User: How can a binder grip a surface where greasy side chains lie among charges and exposed backbone? My target is a Gifsy-2 prophage protein from Enterobacterales, and my binder is a 94-residue helical minibinder.

Target: MGFYYVFQYKPKGMSSGKHLNVSEEFSDRNEAKRAKSRHMINDPDCVFSGIVQADSPAAVLQEIQAESLNRL

Starting binder: SEGERNAQRTIAMVRKLVENLAEDAIEAYGLSPGQARELRQMHAAWFDDLVRLFRAKAAARGGPSSFEALMDIMAEVVAENPDPHPEELARRFS

Computed backbone of the complex, before any changes:
């Protein structure tokens, strides 16, 4: 059980950015927020998820993809 | 000075981030020109607050710092003061 965020490089015209990337595991939600914030500042062209608590990186990806489908 | 150059570099990166967040939201929600103008103004105000808080925190830590240290400070500021607009966007589309 840990905290994660997901990020994706935003493609510019080509579809190479389909791959979702899961962050390393954080034991503390605020550490995850700080790490995500630093990542956002360093890579403002990436798209980021909110902080997700999950048992594993695979569980994070299932939750994020379900949210995307539900938004339609 | 080197410290000030590093601070200006960090601020410029956050300016780009804040601008990108606003433009992404405008596109994602299909905002009208008037709504987009309001959202950009709200993001500009948020950016100004981030810079003020960043400079205050950097000064409290003794002034001139490396780029990496200033990035850590800004990351703390952004984490503590996230984008204020998710609920506001929901209201504007309801």
């Amino acid at each position: 059980m840990g905290f994660y965020y997901v990020f994706q490089y935003k493609p510019k015209g080509m579809s190479s950015g389909k791959h979702l990337n899961v962050s390393e595991e954080f034991s503390d939600r605020n550490e995850a927020k700080r790490a995500k914030s630093r990542h956002m500042i360093n890579d403002p062209d990436c798209v980021f998820s909110g902080i997700v608590q999950a048992d594993s990186p695979a569980a994070v990806l299932q939750e994020i993809q379900a949210e995307s489908l539900n938004r339609l | 000075s080197e410290g000030e150059r590093n601070a200006q570099r960090t601020i410029a990166m956050v300016r780009k981030l804040v601008e990108n967040l606003a433009e992404d939201a405008i596109e994602a929600y299909g905002l009208s020109p008037g709504q987009a103008r309001e959202l950009r103004q709200m993001h500009a105000a948020w950016f100004d607050d981030l810079v003020r808080l960043f400079r205050a925190k950097a000064a409290a830590r003794g002034g001139p710092s490396s780029f990496e240290a200033l990035m850590d400070i800004m990351a703390e500021v952004v984490a503590e003061n996230p984008d204020p607009h998710p609920e506001e966007l929901a209201r504007r589309f309801s």

Reply: It has to cover nonpolar groups without leaving buried polar ones unpartnered. All structures and outcomes here are computed, and only experiments could confirm them. Each round mutates the best binder so far, the baseline.

User: Take L to V at position 21, in helix 1, and A to M at position 79, in helix 3. L21 grazes target M40, while A79 lies against target K33 and R34 and hydrogen-bonds through its backbone to S37. Does this sacrifice binding strength?

Reply: Yes, predicted strength falls sharply, and no reliable pose emerges. Methionine may crowd the target helix, but neither mutation is isolated.

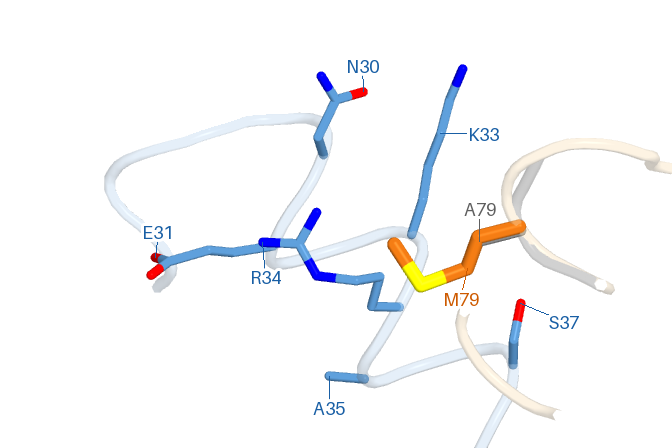
A to M at position 79, overlaid on the baseline pose near target K33, R34 and S37, with the old side chain gray, the new orange and target residues blue. Only one of the repeated predictions is pictured each time, with dashes for its possible hydrogen bonds; the text counts only contacts that most of the models share.

User: True or false: D to R at position 24, replacing helix 1's salt bridge to target K10, weakens binding.

Reply: False; predicted binding improves, and this becomes the baseline. R24 hydrogen-bonds to the backbone of target K10, P44 and D45 and rests on V47, though binder L17 loses target P44. The new contacts may help, as may removing a negative charge near backbone carbonyls.

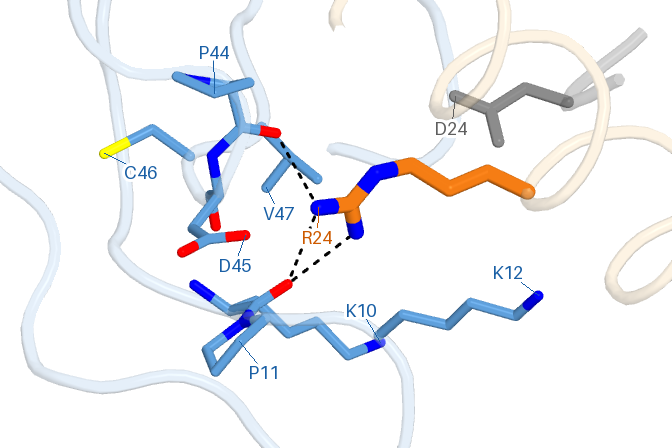
D to R at position 24, with target K10, P44, D45 and V47.

User: Consider E to L at position 23, V to R at position 78 and E to W at position 87. E23 pairs with target K12, V78 touches target S37, and E87 has no steady partner. Is this a weaker binder?

Reply: Yes, far weaker in prediction, with no trustworthy complex. Losing a salt bridge or forcing arginine into a snug spot could be responsible.

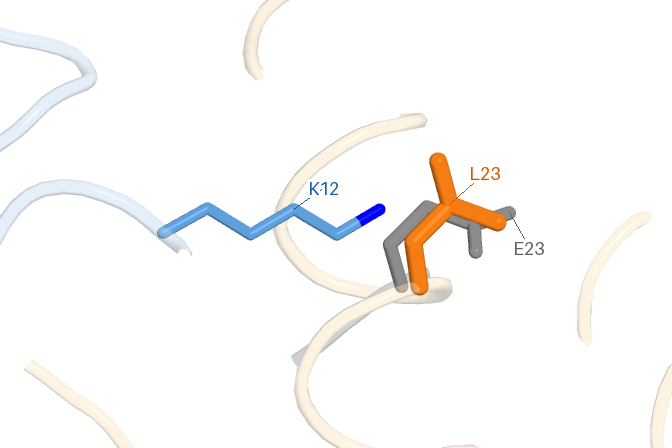
E to L at position 23, overlaid on the baseline pose near target K12.

User: Rate L to K at position 17, where helix 1 covers target M40 and I41.

Reply: Very harmful, most likely: no dependable bound structure is predicted. This lone mutation suggests that the greasy patch tolerates a buried charge poorly.

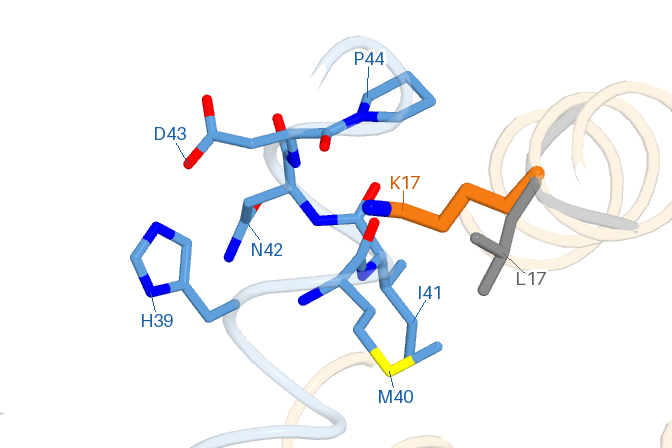
L to K at position 17, overlaid on the baseline pose near target M40 and I41.

User: Would V to S at position 14, D to A at position 72 and M to I at position 74 give a firmer hold? V14 and M74 touch target I41; D72 pairs with target R38.

Reply: No, the predicted hold is far looser, with no convincing pose. Giving up nonpolar cover and a salt bridge together may explain it.

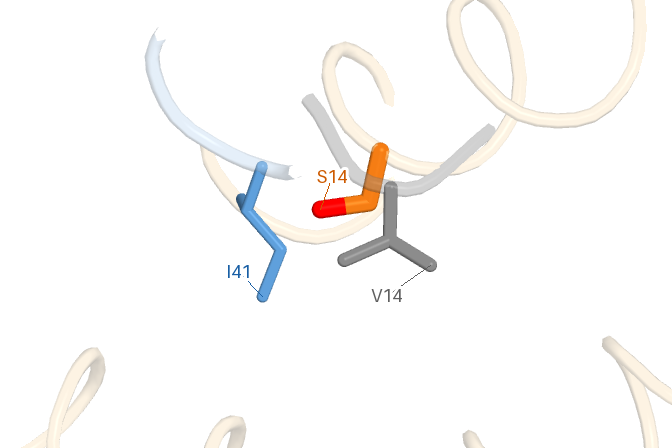
V to S at position 14, overlaid on the baseline pose near target I41.

User: In helix 3, M71 touches target R38 and I41, and A75 touches target S37 and R38. Do M to F at position 71 and A to V at position 75 sacrifice strength?

Reply: No, predicted strength improves, and both join the baseline. F71 adds target N42, V75 meets target R34 and R38, and binder V78 reaches target I41. Fuller packing plausibly outweighs the losses elsewhere, including binder E68's salt bridge to target R38.

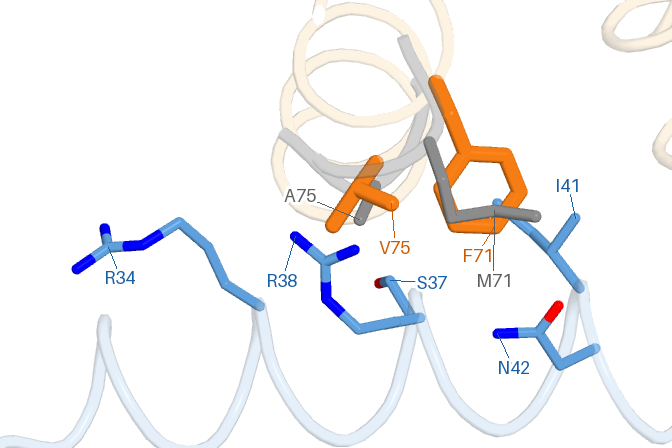
M to F at position 71 and A to V at position 75, with target R34, R38, I41 and N42.

User: True or false: R to M at position 24 with D to E at position 83 binds less well. R24 bonds to the target's loop backbone, and D83 brushes target L72.

Reply: True, as modelled. M24 rests on target D45 and V47, while E83 has no steady contact. Methionine's nonpolar tip may suit that polar backbone poorly.

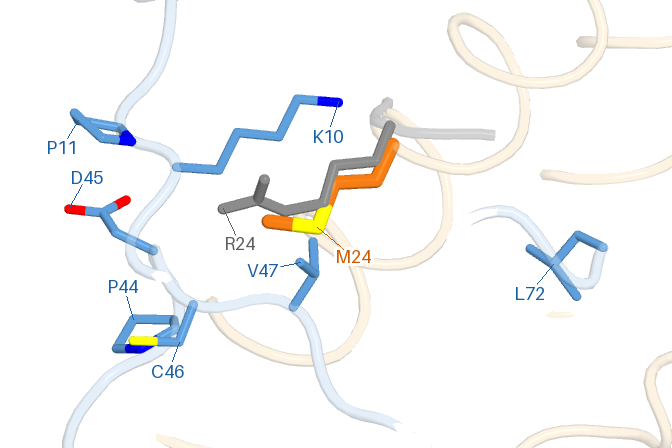
R to M at position 24, with target K10, P44, D45 and V47.

User: Do D to T at position 83 and E to Q at position 87 make a weaker binder? D83 only skims target L72, and E87 has no regular partner.

Reply: Yes, much weaker by prediction, without a reliable pose. Both remove negative charge, but the contacts don't explain so large a loss.

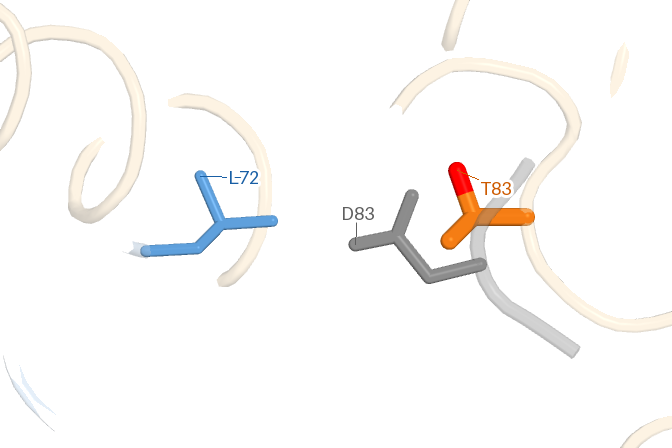
D to T at position 83, overlaid on the baseline pose near target L72.

User: Rate K to Y at position 16, R to N at position 24 and L to K at position 53. K16 touches target P44, R24 holds the target's loops, and L53, in helix 2, lacks steady target contact.

Reply: Harmful, the predictions suggest. Y16 keeps target P44 and K53 stays unengaged, but N24 merely grazes target V47. Asparagine may be too short, though the other mutations could contribute.

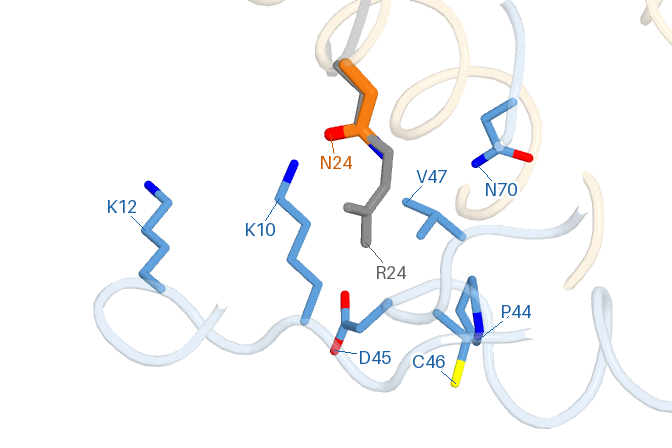
R to N at position 24, with target K10, P44, D45 and V47.

User: Would N to L at position 20 tighten the grip? In helix 1, N20 hydrogen-bonds to target P44's backbone.

Reply: No, the computed grip loosens. L20 leans on target P44, which probably fails to repay the lost hydrogen bond.

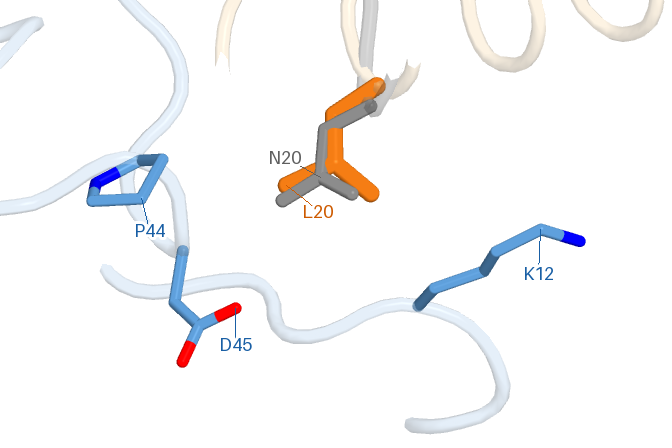
N to L at position 20, with target K12, P44 and D45.

User: Do A to I at position 25, V to N at position 78 and A to D at position 79 cost strength? A25 has no steady partner, V78 covers target S37 and I41, and A79 adjoins target K33, R34 and S37.

Reply: Yes, the predicted loss is large, leaving no credible complex. Burying polar groups at 78 and 79 may be costly, even beside positive charges.

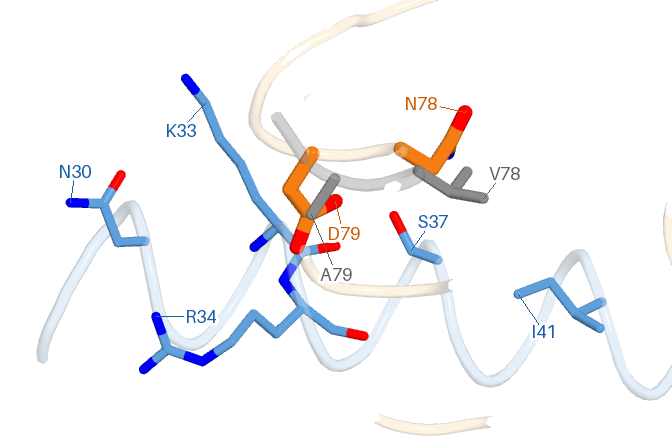
V to N at position 78 and A to D at position 79, overlaid on the baseline pose near target K33, R34, S37 and I41.

User: True or false: F to L at position 71 with P to E at position 86 weakens binding. F71 contacts target R38, I41 and N42; P86 contacts target L72.

Reply: False; predicted binding is about equal, and the baseline stays. L71 only brushes those partners, while E86 forms a salt bridge with target K36. The effects may cancel.

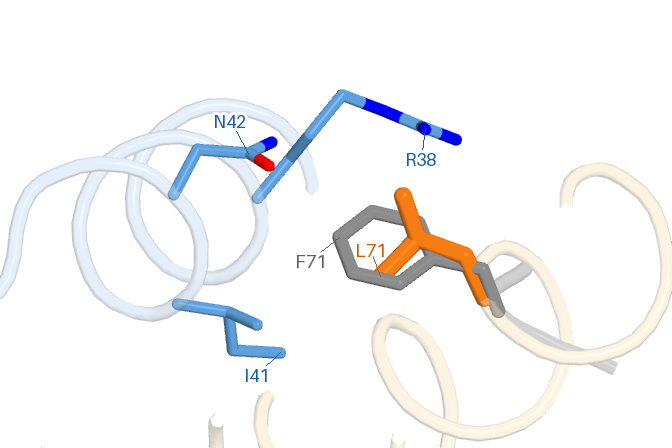
F to L at position 71, with target R38, I41 and N42.

User: Is the binder weaker with R to K at position 24, F to V at position 71 and V to S at position 75? R24 holds the target's loops, while F71 and V75 cover its helix around R38.

Reply: Yes, far weaker as computed. K24 retains target V47 but hydrogen-bonds only to target K10's backbone, and V71 and S75 keep only target R38. Thinner contact in both regions probably adds up.

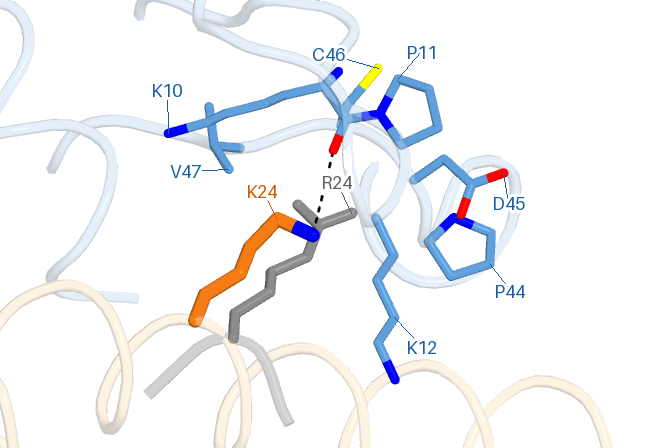
R to K at position 24, with target K10, P44, D45 and V47.

User: Rate N to R at position 20, P to L at position 82 and P to E at position 86. N20 bonds to target P44's backbone, P82 has no steady partner, and P86 touches target L72.

Reply: Beneficial, by prediction, and all three enter the baseline. R20 forms a salt bridge with target D45, L82 covers target M40, and E86 has no lasting contact. Binder L21 also settles onto target M40, and binder D83 pairs with target K33. Charge pairing, added burial and removing prolines from helix 3 could each help.

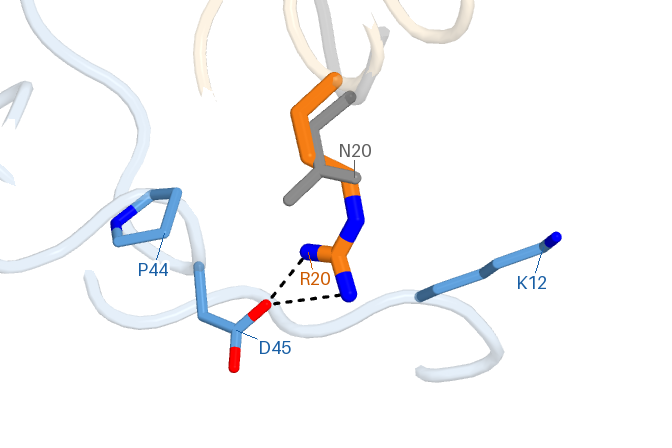
N to R at position 20, with target K12, P44 and D45.

User: Would R to K at position 20, L to A at position 21 and A to L at position 79 hold more firmly? R20 pairs with target D45, L21 covers target M40, and A79 meets target K33, R34 and S37.

Reply: No, less firmly in the model. K20 keeps the salt bridge, but A21 loses target M40, L79 loses the bond to target S37, and binder R24 sheds some backbone bonds. A gap at 21 or crowding at 79 may be responsible.

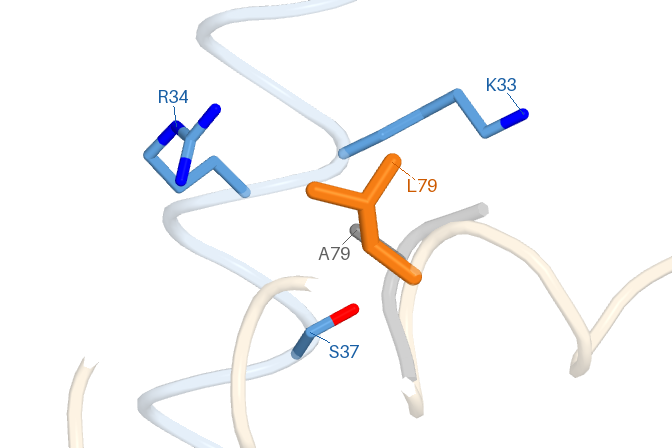
A to L at position 79, with target K33, R34 and S37.

User: Does V to I at position 75, against target R34 and R38, sacrifice strength?

Reply: No, predicted strength is roughly preserved, and the baseline keeps valine. I75 retains both partners and gains a backbone hydrogen bond to target S37 as binder A79 loses its own, apparently an even trade.

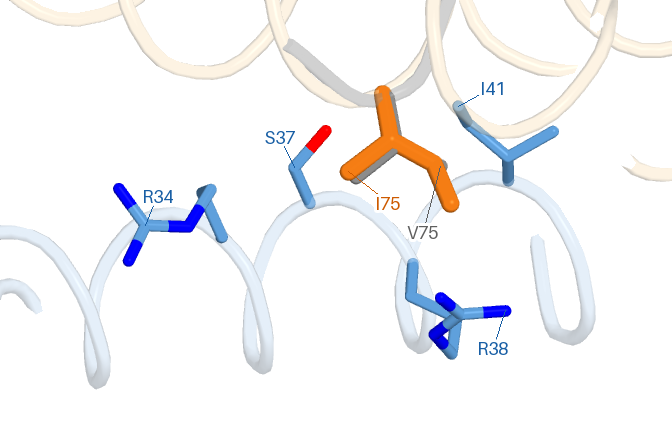
V to I at position 75, with target R34, S37, R38 and I41.

User: True or false: R to H at position 24 weakens binding. R24 touches target V47 and bonds to the backbone of target K10, P44, D45 and C46.

Reply: False; expected binding is about the same, and the baseline keeps arginine. H24 retains only target V47, while binder E27 gains a salt bridge to target K10. That may compensate, or the backbone bonds may matter less than they appear to.

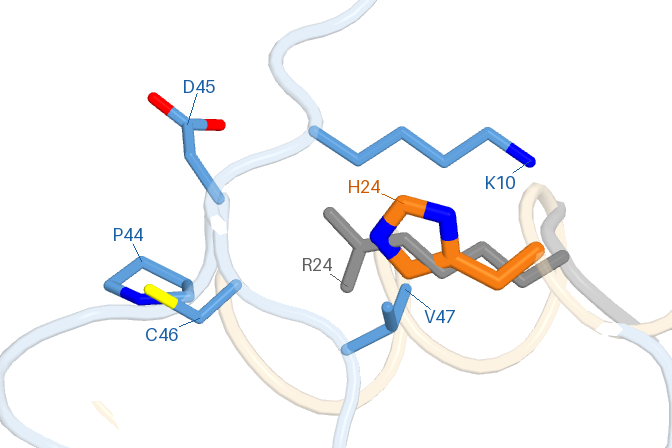
R to H at position 24, with target K10, P44, D45, C46 and V47.

User: Which design comes out best overall?

Reply: The one carrying R20, R24, F71, V75, L82 and E86. It is predicted to bind far better than the start, with a confidently modelled interface.

Final binder: SEGERNAQRTIAMVRKLVERLAERAIEAYGLSPGQARELRQMHAAWFDDLVRLFRAKAAARGGPSSFEALFDIMVEVVAENLDPHEEELARRFS

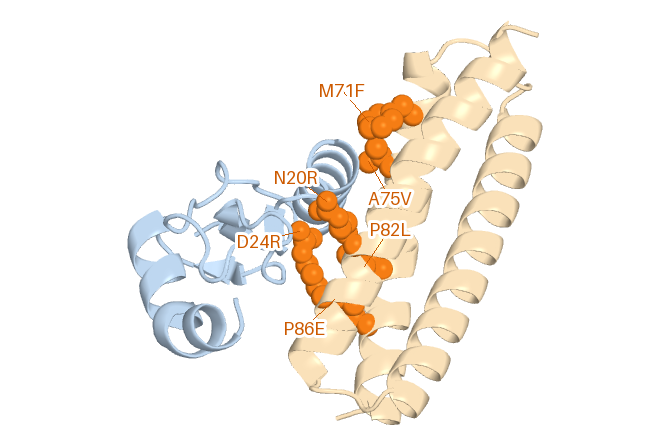
The final complex, with the target pale blue, the binder pale orange and side chains differing from the start as orange spheres.

User: What does this target want from a binder?

Reply: The predictions favor nonpolar cover over target M40 and I41, supplied by binder M13, V14, L17, L21, F71, V78 and L82. Along the target helix, they favor valine or isoleucine at binder position 75, probably a small residue at 79, and acids at 72 and 83 facing target R38 and K33. At the loops, they favor a hydrogen-bond donor at binder position 20, such as arginine facing target D45, and arginine or histidine at 24, against target V47.

They disfavor lysine at 17 and leucine at 20. Polar residues at 14 or 78, bulk or charge at 79, and shrinking 21, 71 or 75 also look risky, though that evidence comes only from combined mutations.